# Editing a minibinder against a nuclear transport factor 2 family protein

The target is a nuclear transport factor 2 family protein from Rhodobacterales.

Target sequence: MICATPLSETGPRALSRVLVLSLALIGAGAQAQEASTPVTEPDTVPLIEPSYATALIRDVLAAVNHGNCTGNYTVLRDHAAPDFALANDPTRLAGLFTTLRTERLDLLQAMVVDPVILQGDLSPSGQELRLTGYVPLQPRHVSFDLVFGQEGRRWLLLGISVGAFDPIEPPPAE

Starting binder: MILKNGKVPLSEEEKEEIKKIIRERGVEIGPFIYNGKIEEQYVFYFKEKNRLGILSDNDELRVFRVEQ

Folding the sequences together gives this model.
Amino acid sequence: MICATPLSETGPRALSRVLVLSLALIGAGAQAQEASTPVTEPDTVPLIEPSYATALIRDVLAAVNHGNCTGNYTVLRDHAAPDFALANDPTRLAGLFTTLRTERLDLLQAMVVDPVILQGDLSPSGQELRLTGYVPLQPRHVSFDLVFGQEGRRWLLLGISVGAFDPIEPPPAE
Amino acid sequence: MILKNGKVPLSEEEKEEIKKIIRERGVEIGPFIYNGKIEEQYVFYFKEKNRLGILSDNDELRVFRVEQ
Repeated sequence: MICATPLSETGPRALSRVLVLSLALIGAGAQAQEASTPVTEPDTVPLIEPSYATALIRDVLAAVNHGNCTGNYTVLRDHAAPDFALANDPTRLAGLFTTLRTERLDLLQAMVVDPVILQGDLSPSGQELRLTGYVPLQPRHVSFDLVFGQEGRRWLLLGISVGAFDPIEPPPAE
Repeated sequence: MILKNGKVPLSEEEKEEIKKIIRERGVEIGPFIYNGKIEEQYVFYFKEKNRLGILSDNDELRVFRVEQ
């Protein structure tokens, strides 16, 4: 479905588009049941809302957490973009997250603690999205640096770093 | 909608000063894997100006403004 706002009448795009089209149709007959029309898509590059960026980050961190808890990283691999899945087997992925497991970092907190997004970049083509930042978890902050590739209207993982560092503290008291 | 971009523009001299600090005091946050490449990254928080620096092992530096 390409119509976000109901296009005109029962599916209006609520905007001036309908007015022009309606002039062409109104002369036809008085008792028509107005039909919603599929409306042309304006841009091929979707806008990324902050809440959706948060969801992408949390989705990846949940998959990492499940791997860390179970030893099974096939879900992380297979949820990602095909190129990521082809380049990374579950044993390689397990090795990448050893520090998180050794430090017993509980990534479940990321479901309720908001990430701090320091940079979000779209490639010039609009096909790749990079999100860099951290989640201020306790006892340690968890960094993320994620690349997503667009496949249709979905953003699938292509690159990942998840690490840990001590919380950012204020300067010493003066 | 455009995502927030907190990058700070820096002179080359400022970049080299910040890289030196991160090499000495930065925290390793693990490898970044992308397109078959592996790249170690280091982070440091600069309290005076509320900035976070990320330096990769290929000498690329990104410095971000954290909200005050």

Every structure and binding outcome here is a computed prediction, not a measurement.

## Loops and strands facing the target's sheet

Q: What does N to G at position 35, in a binder loop, do?

A: Predicted affinity falls sharply, so the start remains the current lead. Binder N35 only grazes target L158, yet the glycine design cannot be placed reliably. That contact explains little; glycine may make the loop too flexible.

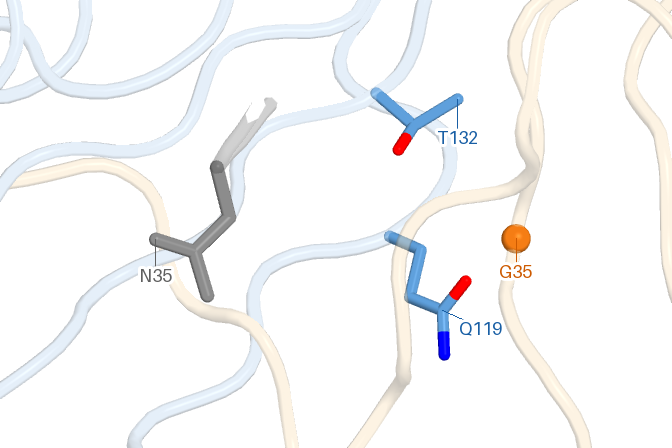
N to G at position 35, overlaid on the earlier pose, with the old side chain gray, the new residue orange and target Q119 and T132 blue. Only one of the repeated predictions is pictured each time, with dashes for its possible hydrogen bonds; a bond that most other predictions lack is treated as absent in the text.

Q: How does R to Q at position 62, on the binder's fifth strand, fare?

A: It ranks better and becomes the current lead. Arginine hydrogen-bonds to target Q119 and T132 and forms a salt bridge with D145, but sits near the target's positive R130. Glutamine only brushes R130 and D145, perhaps relieving repulsion. Elsewhere, binder G6 and K7 gain backbone hydrogen bonds to target Q119, and binder K47 pairs with target E169.

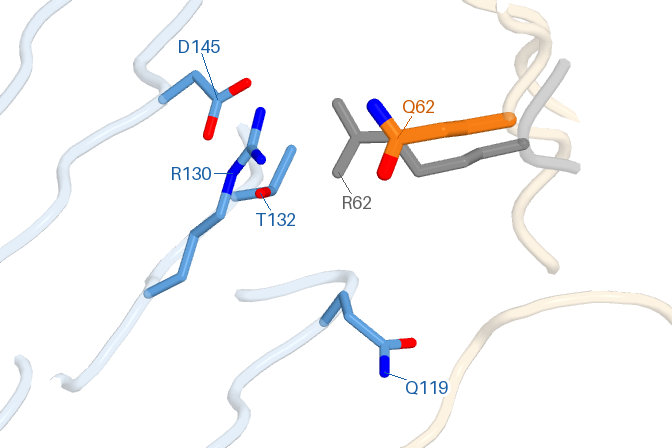
R to Q at position 62, with target Q119, R130, T132 and D145.

Q: What about three loop edits together: I to Q at position 2, L to Q at position 3 and P to T at position 31?

A: The predicted loss is large. In the current lead, binder I2 has no stable partner, L3 rests against target G120, and the P31 backbone hydrogen-bonds to target S161. The new design has no dependable pose, and no single edit can be blamed.

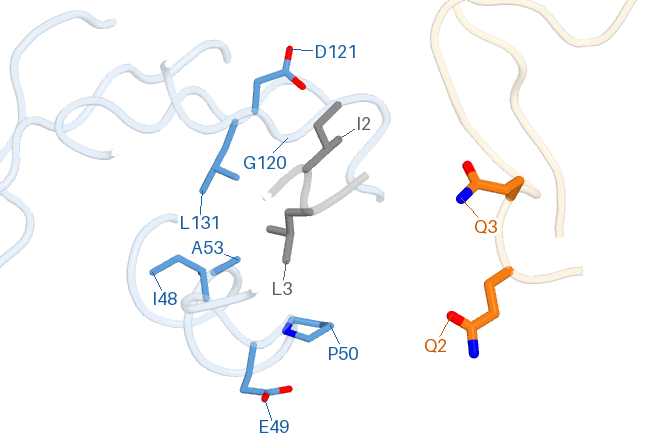
I to Q at position 2 and L to Q at position 3, overlaid on the earlier pose near target I48, P50 and G120.

Q: How does F to L at position 32, on the first strand, compare?

A: This is a far poorer predicted binder. Phenylalanine lies against target R130, D145, V147, I160 and S161, whereas leucine only skims target L96. The binder moves, losing contacts with target Q119 and G120. The broad ring probably helps seat it on the sheet.

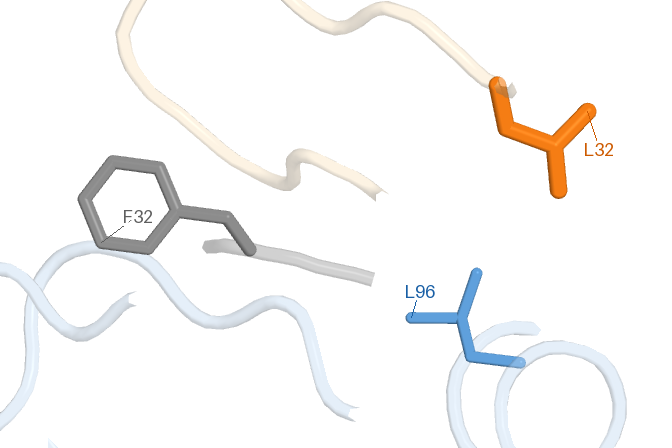
F to L at position 32 near target L96, with the old binder overlaid on the new pose.

Q: What follows from L to R at position 3, in the binder's N-terminal loop?

A: The edit is predicted to be severely damaging. Leucine touches target G120, while arginine finds no lasting partner. The binder repositions, and its backbone hydrogen bonds with target L118 and G120 disappear. A nonpolar side chain may help hold this loop down.

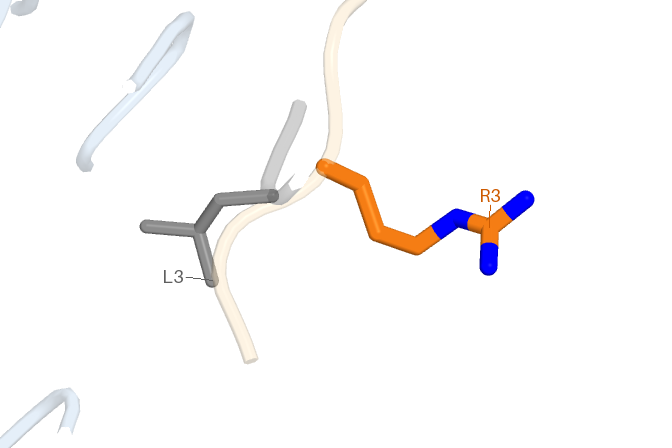
L to R at position 3, with the old binder overlaid on the new pose and no target residue near enough to draw.

## The binder's third strand and N-terminal loop

Q: Where does Y to V at position 45, on the third strand, rank?

A: It ranks far worse. Tyrosine leans on target I168, and with valine no reliable arrangement emerges. The short, branched side chain may lack the reach to cover this nonpolar residue.

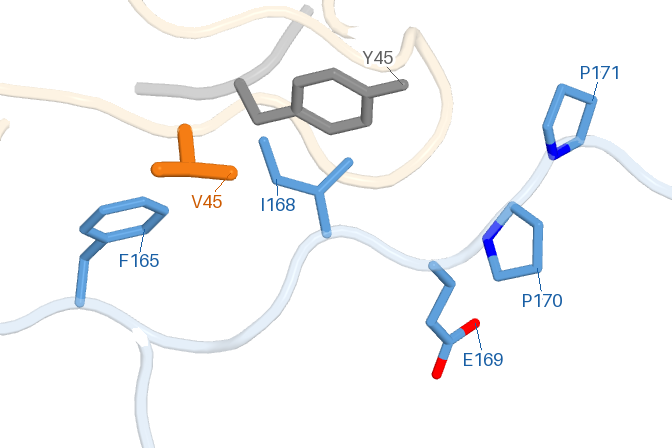
Y to V at position 45, with target F165, I168 and E169.

Q: What happens with I to L at position 2, near the binder's N terminus?

A: It is predicted to be tolerated, and the current lead stands. Isoleucine has no steady contact, and leucine only brushes target I48 and P50. Binder N5 gains a hydrogen bond to target Q119, while binder K4 loses its contact there and K47 its salt bridge, changes that may cancel.

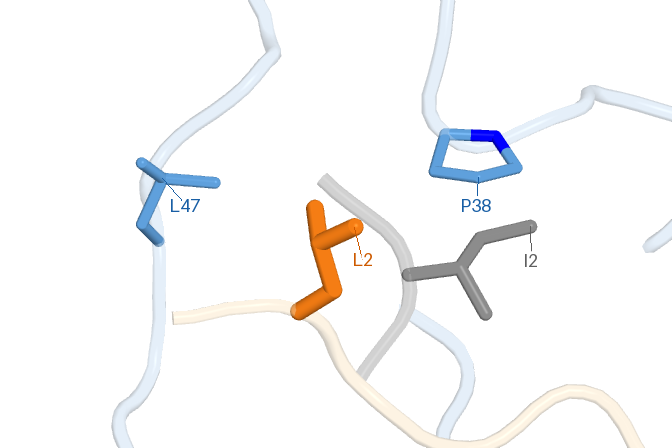
I to L at position 2 near target P38 and L47, with the old binder overlaid on the new pose.

Q: And V to G at position 43, on the third strand?

A: Predicted affinity falls. Valine sits against target F165, a contact glycine cannot supply. New contacts from binder M1 to target L122 and binder V66 to target Y134 apparently do not compensate. Glycine may also loosen the strand.

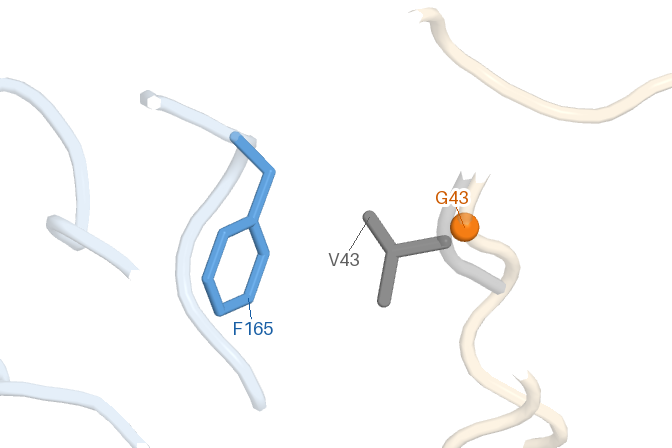
V to G at position 43, with target F165.

## Around target R92 and E128

Q: What does I to T at position 38, on the second strand, do?

A: It is predicted to be advantageous, and this design becomes the current lead. Isoleucine scarcely meets target R92, whereas threonine hydrogen-bonds to it. A small hydroxyl side chain probably suits this charged neighbour better than a hydrocarbon does.

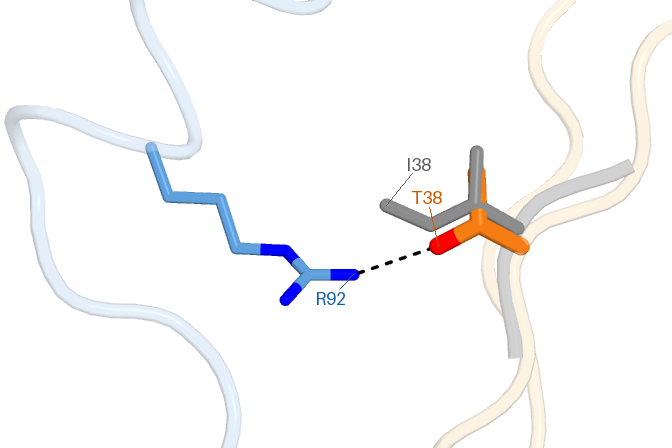
I to T at position 38, with target R92.

Q: How does Y to T at position 34, on the first strand, fare?

A: It brings a large predicted loss. Tyrosine hydrogen-bonds to target E128 while covering V147, L158 and G159. Threonine keeps only faint contact with the last two. It too has a hydroxyl, but seems too short to do either of tyrosine's jobs.

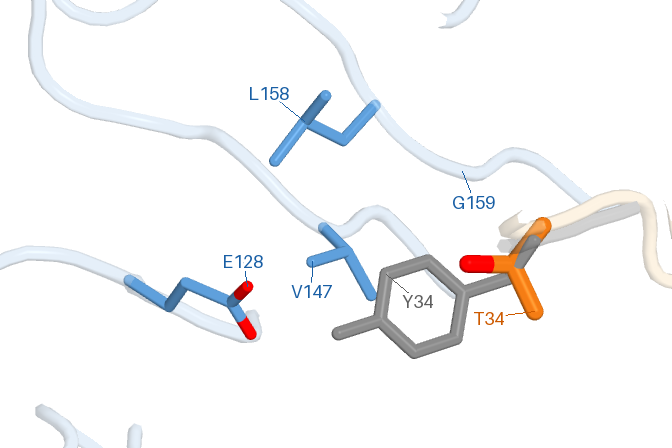
Y to T at position 34, with target E128, V147, L158 and G159.

## The edges and centre of the interface

Q: What comes of combining the loop edits M to Q at position 1 and E to M at position 28 with Q to R at position 62?

A: Predicted affinity rises, and all three enter the current lead. Binder residue 1 trades its packing and backbone hydrogen bond with target L122 for light contact along target L47 to P50. Residue 28 grazes target A164 either way. The restored R62 bonds to target T132 and D145, again near R130, and binder I29 gains a backbone hydrogen bond to target S161. No edit can take sole credit, and since glutamine ranks better at 62 when tested alone, arginine may simply be carried along.

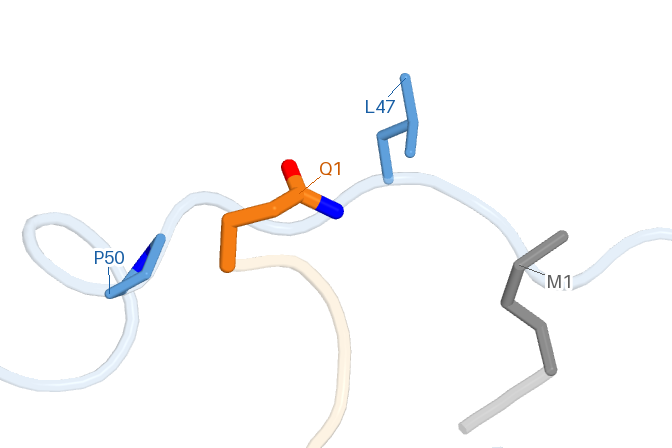
M to Q at position 1 near target L47 and P50, with the old binder overlaid on the new pose.

Q: What about N to R at position 50, on the fourth strand?

A: The design ranks about the same and is not kept. Asparagine just reaches target P171. Arginine forms a salt bridge with target E169, touches P172 and hydrogen-bonds to the P170 backbone. These added contacts do not explain the unchanged ranking.

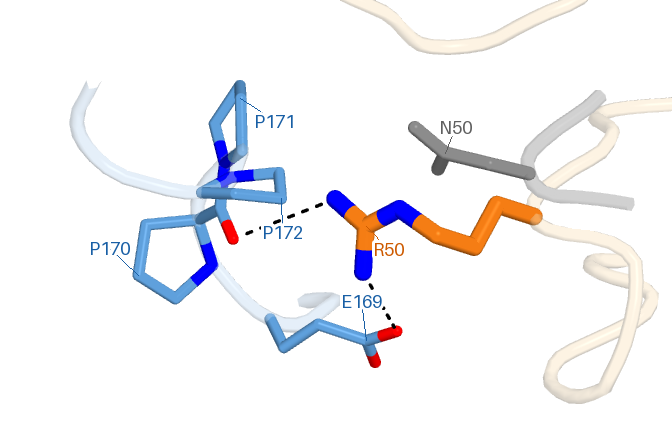
N to R at position 50, with target E169 through P172.

Q: How does K to Y at position 4, in the N-terminal loop, compare?

A: Predicted affinity holds level, so lysine stays. Both residues touch target I117 and Q119 and make a backbone hydrogen bond with G120. Tyrosine exchanges target L118 for P50, while binder N5, G6 and K7 lose their hydrogen bonds to target Q119.

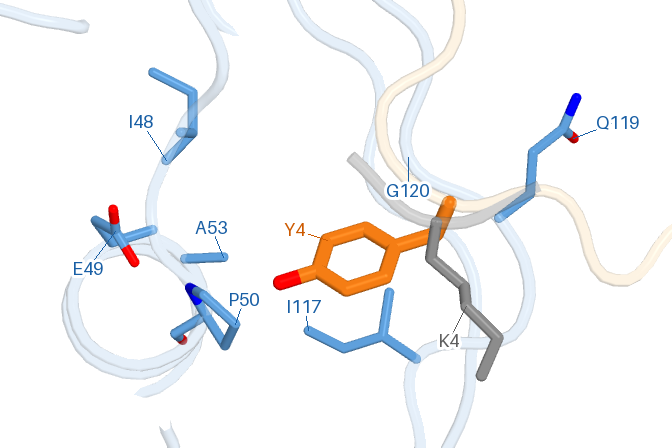
K to Y at position 4, with target P50, I117, Q119 and G120.

Q: And K to F at position 4?

A: This too is predicted to be tolerated, without displacing the current lead. Phenylalanine keeps lysine's contacts with target I117, L118 and G120. The loop again loses hydrogen bonds to target Q119, but gains backbone bonds with target G120 and L122. Position 4 may contribute mainly through its backbone.

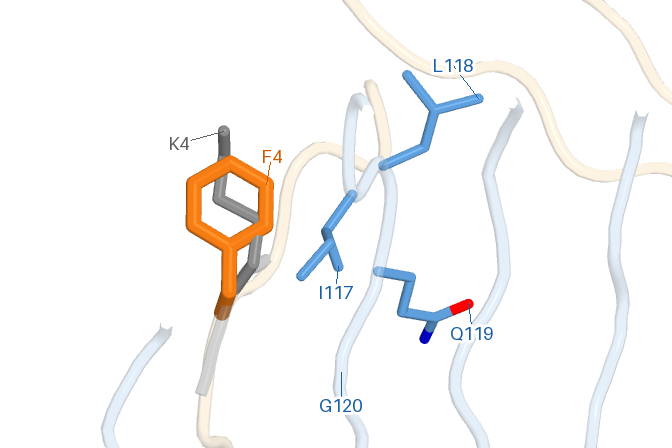
K to F at position 4, with target I117 through G120.

Q: What happens with three strand edits: F to L at position 32, T to I at position 38 and Y to F at position 45?

A: The result is a much poorer predicted binder. It settles differently, with binder L32 retaining target I160 and S161 but losing R130, D145 and V147. Binder I38 gives up the hydrogen bond to target R92, while binder F45 still meets target I168. The single edits cast suspicion on positions 32 and 38, but this design cannot separate the three.

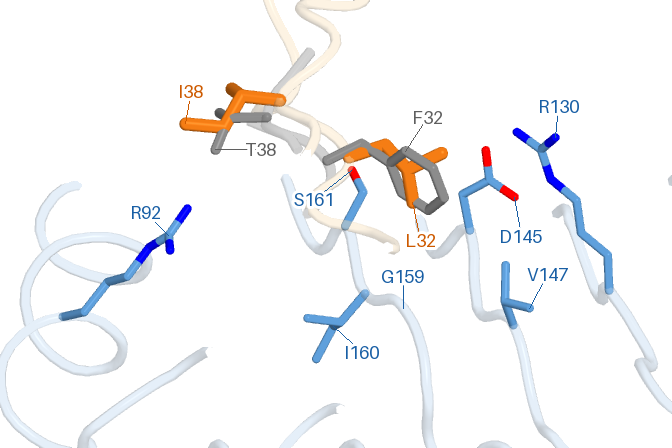
F to L at position 32 and T to I at position 38, with target R92, R130, D145, V147, I160 and S161.

Q: Where does K to L at position 7, in the N-terminal loop, rank?

A: It ranks about level, leaving the current lead unchanged. Leucine lies against target Q119 as lysine does, though the backbone hydrogen bonds from binder positions 6 and 7 to that residue vanish. Those bonds appear dispensable.

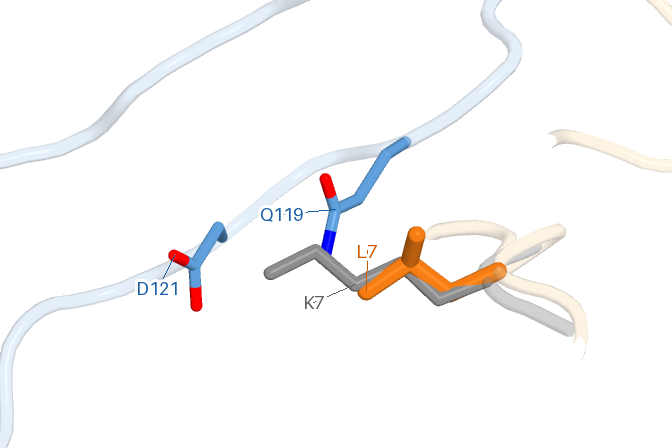
K to L at position 7, with target Q119 and D121.

## The whole interface

The best design overall ranks far better than the start and has a confidently predicted interface. It carries M to Q at position 1, E to M at position 28 and I to T at position 38, with position 62 back at arginine.

Final binder: QILKNGKVPLSEEEKEEIKKIIRERGVMIGPFIYNGKTEEQYVFYFKEKNRLGILSDNDELRVFRVEQ

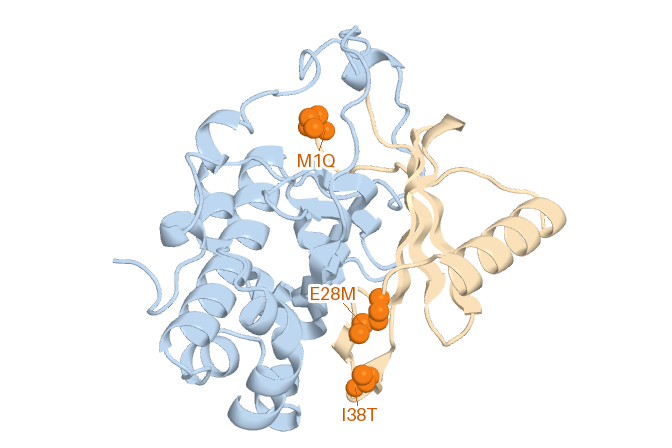
The final complex, with the target pale blue, the binder pale orange and side chains that differ from the start as orange spheres.

The predictions favor aromatic side chains at binder positions 32 and 34: phenylalanine across the target's sheet and tyrosine reaching target E128. Between them, binder I33, never edited, pairs its backbone with target I160. They also favor nonpolar cover for target F165 and I168, supplied by binder V43 and Y45, and a small hydrogen-bonding residue at 38 facing target R92.

Binder positions 2, 4, 7 and 50 accept the substitutions tried singly, while position 62 remains open between glutamine and arginine. The predictions argue against shrinking the rings at 32, 34 or 45 to smaller side chains, putting glycine at 35 or 43, and replacing leucine at 3 with arginine.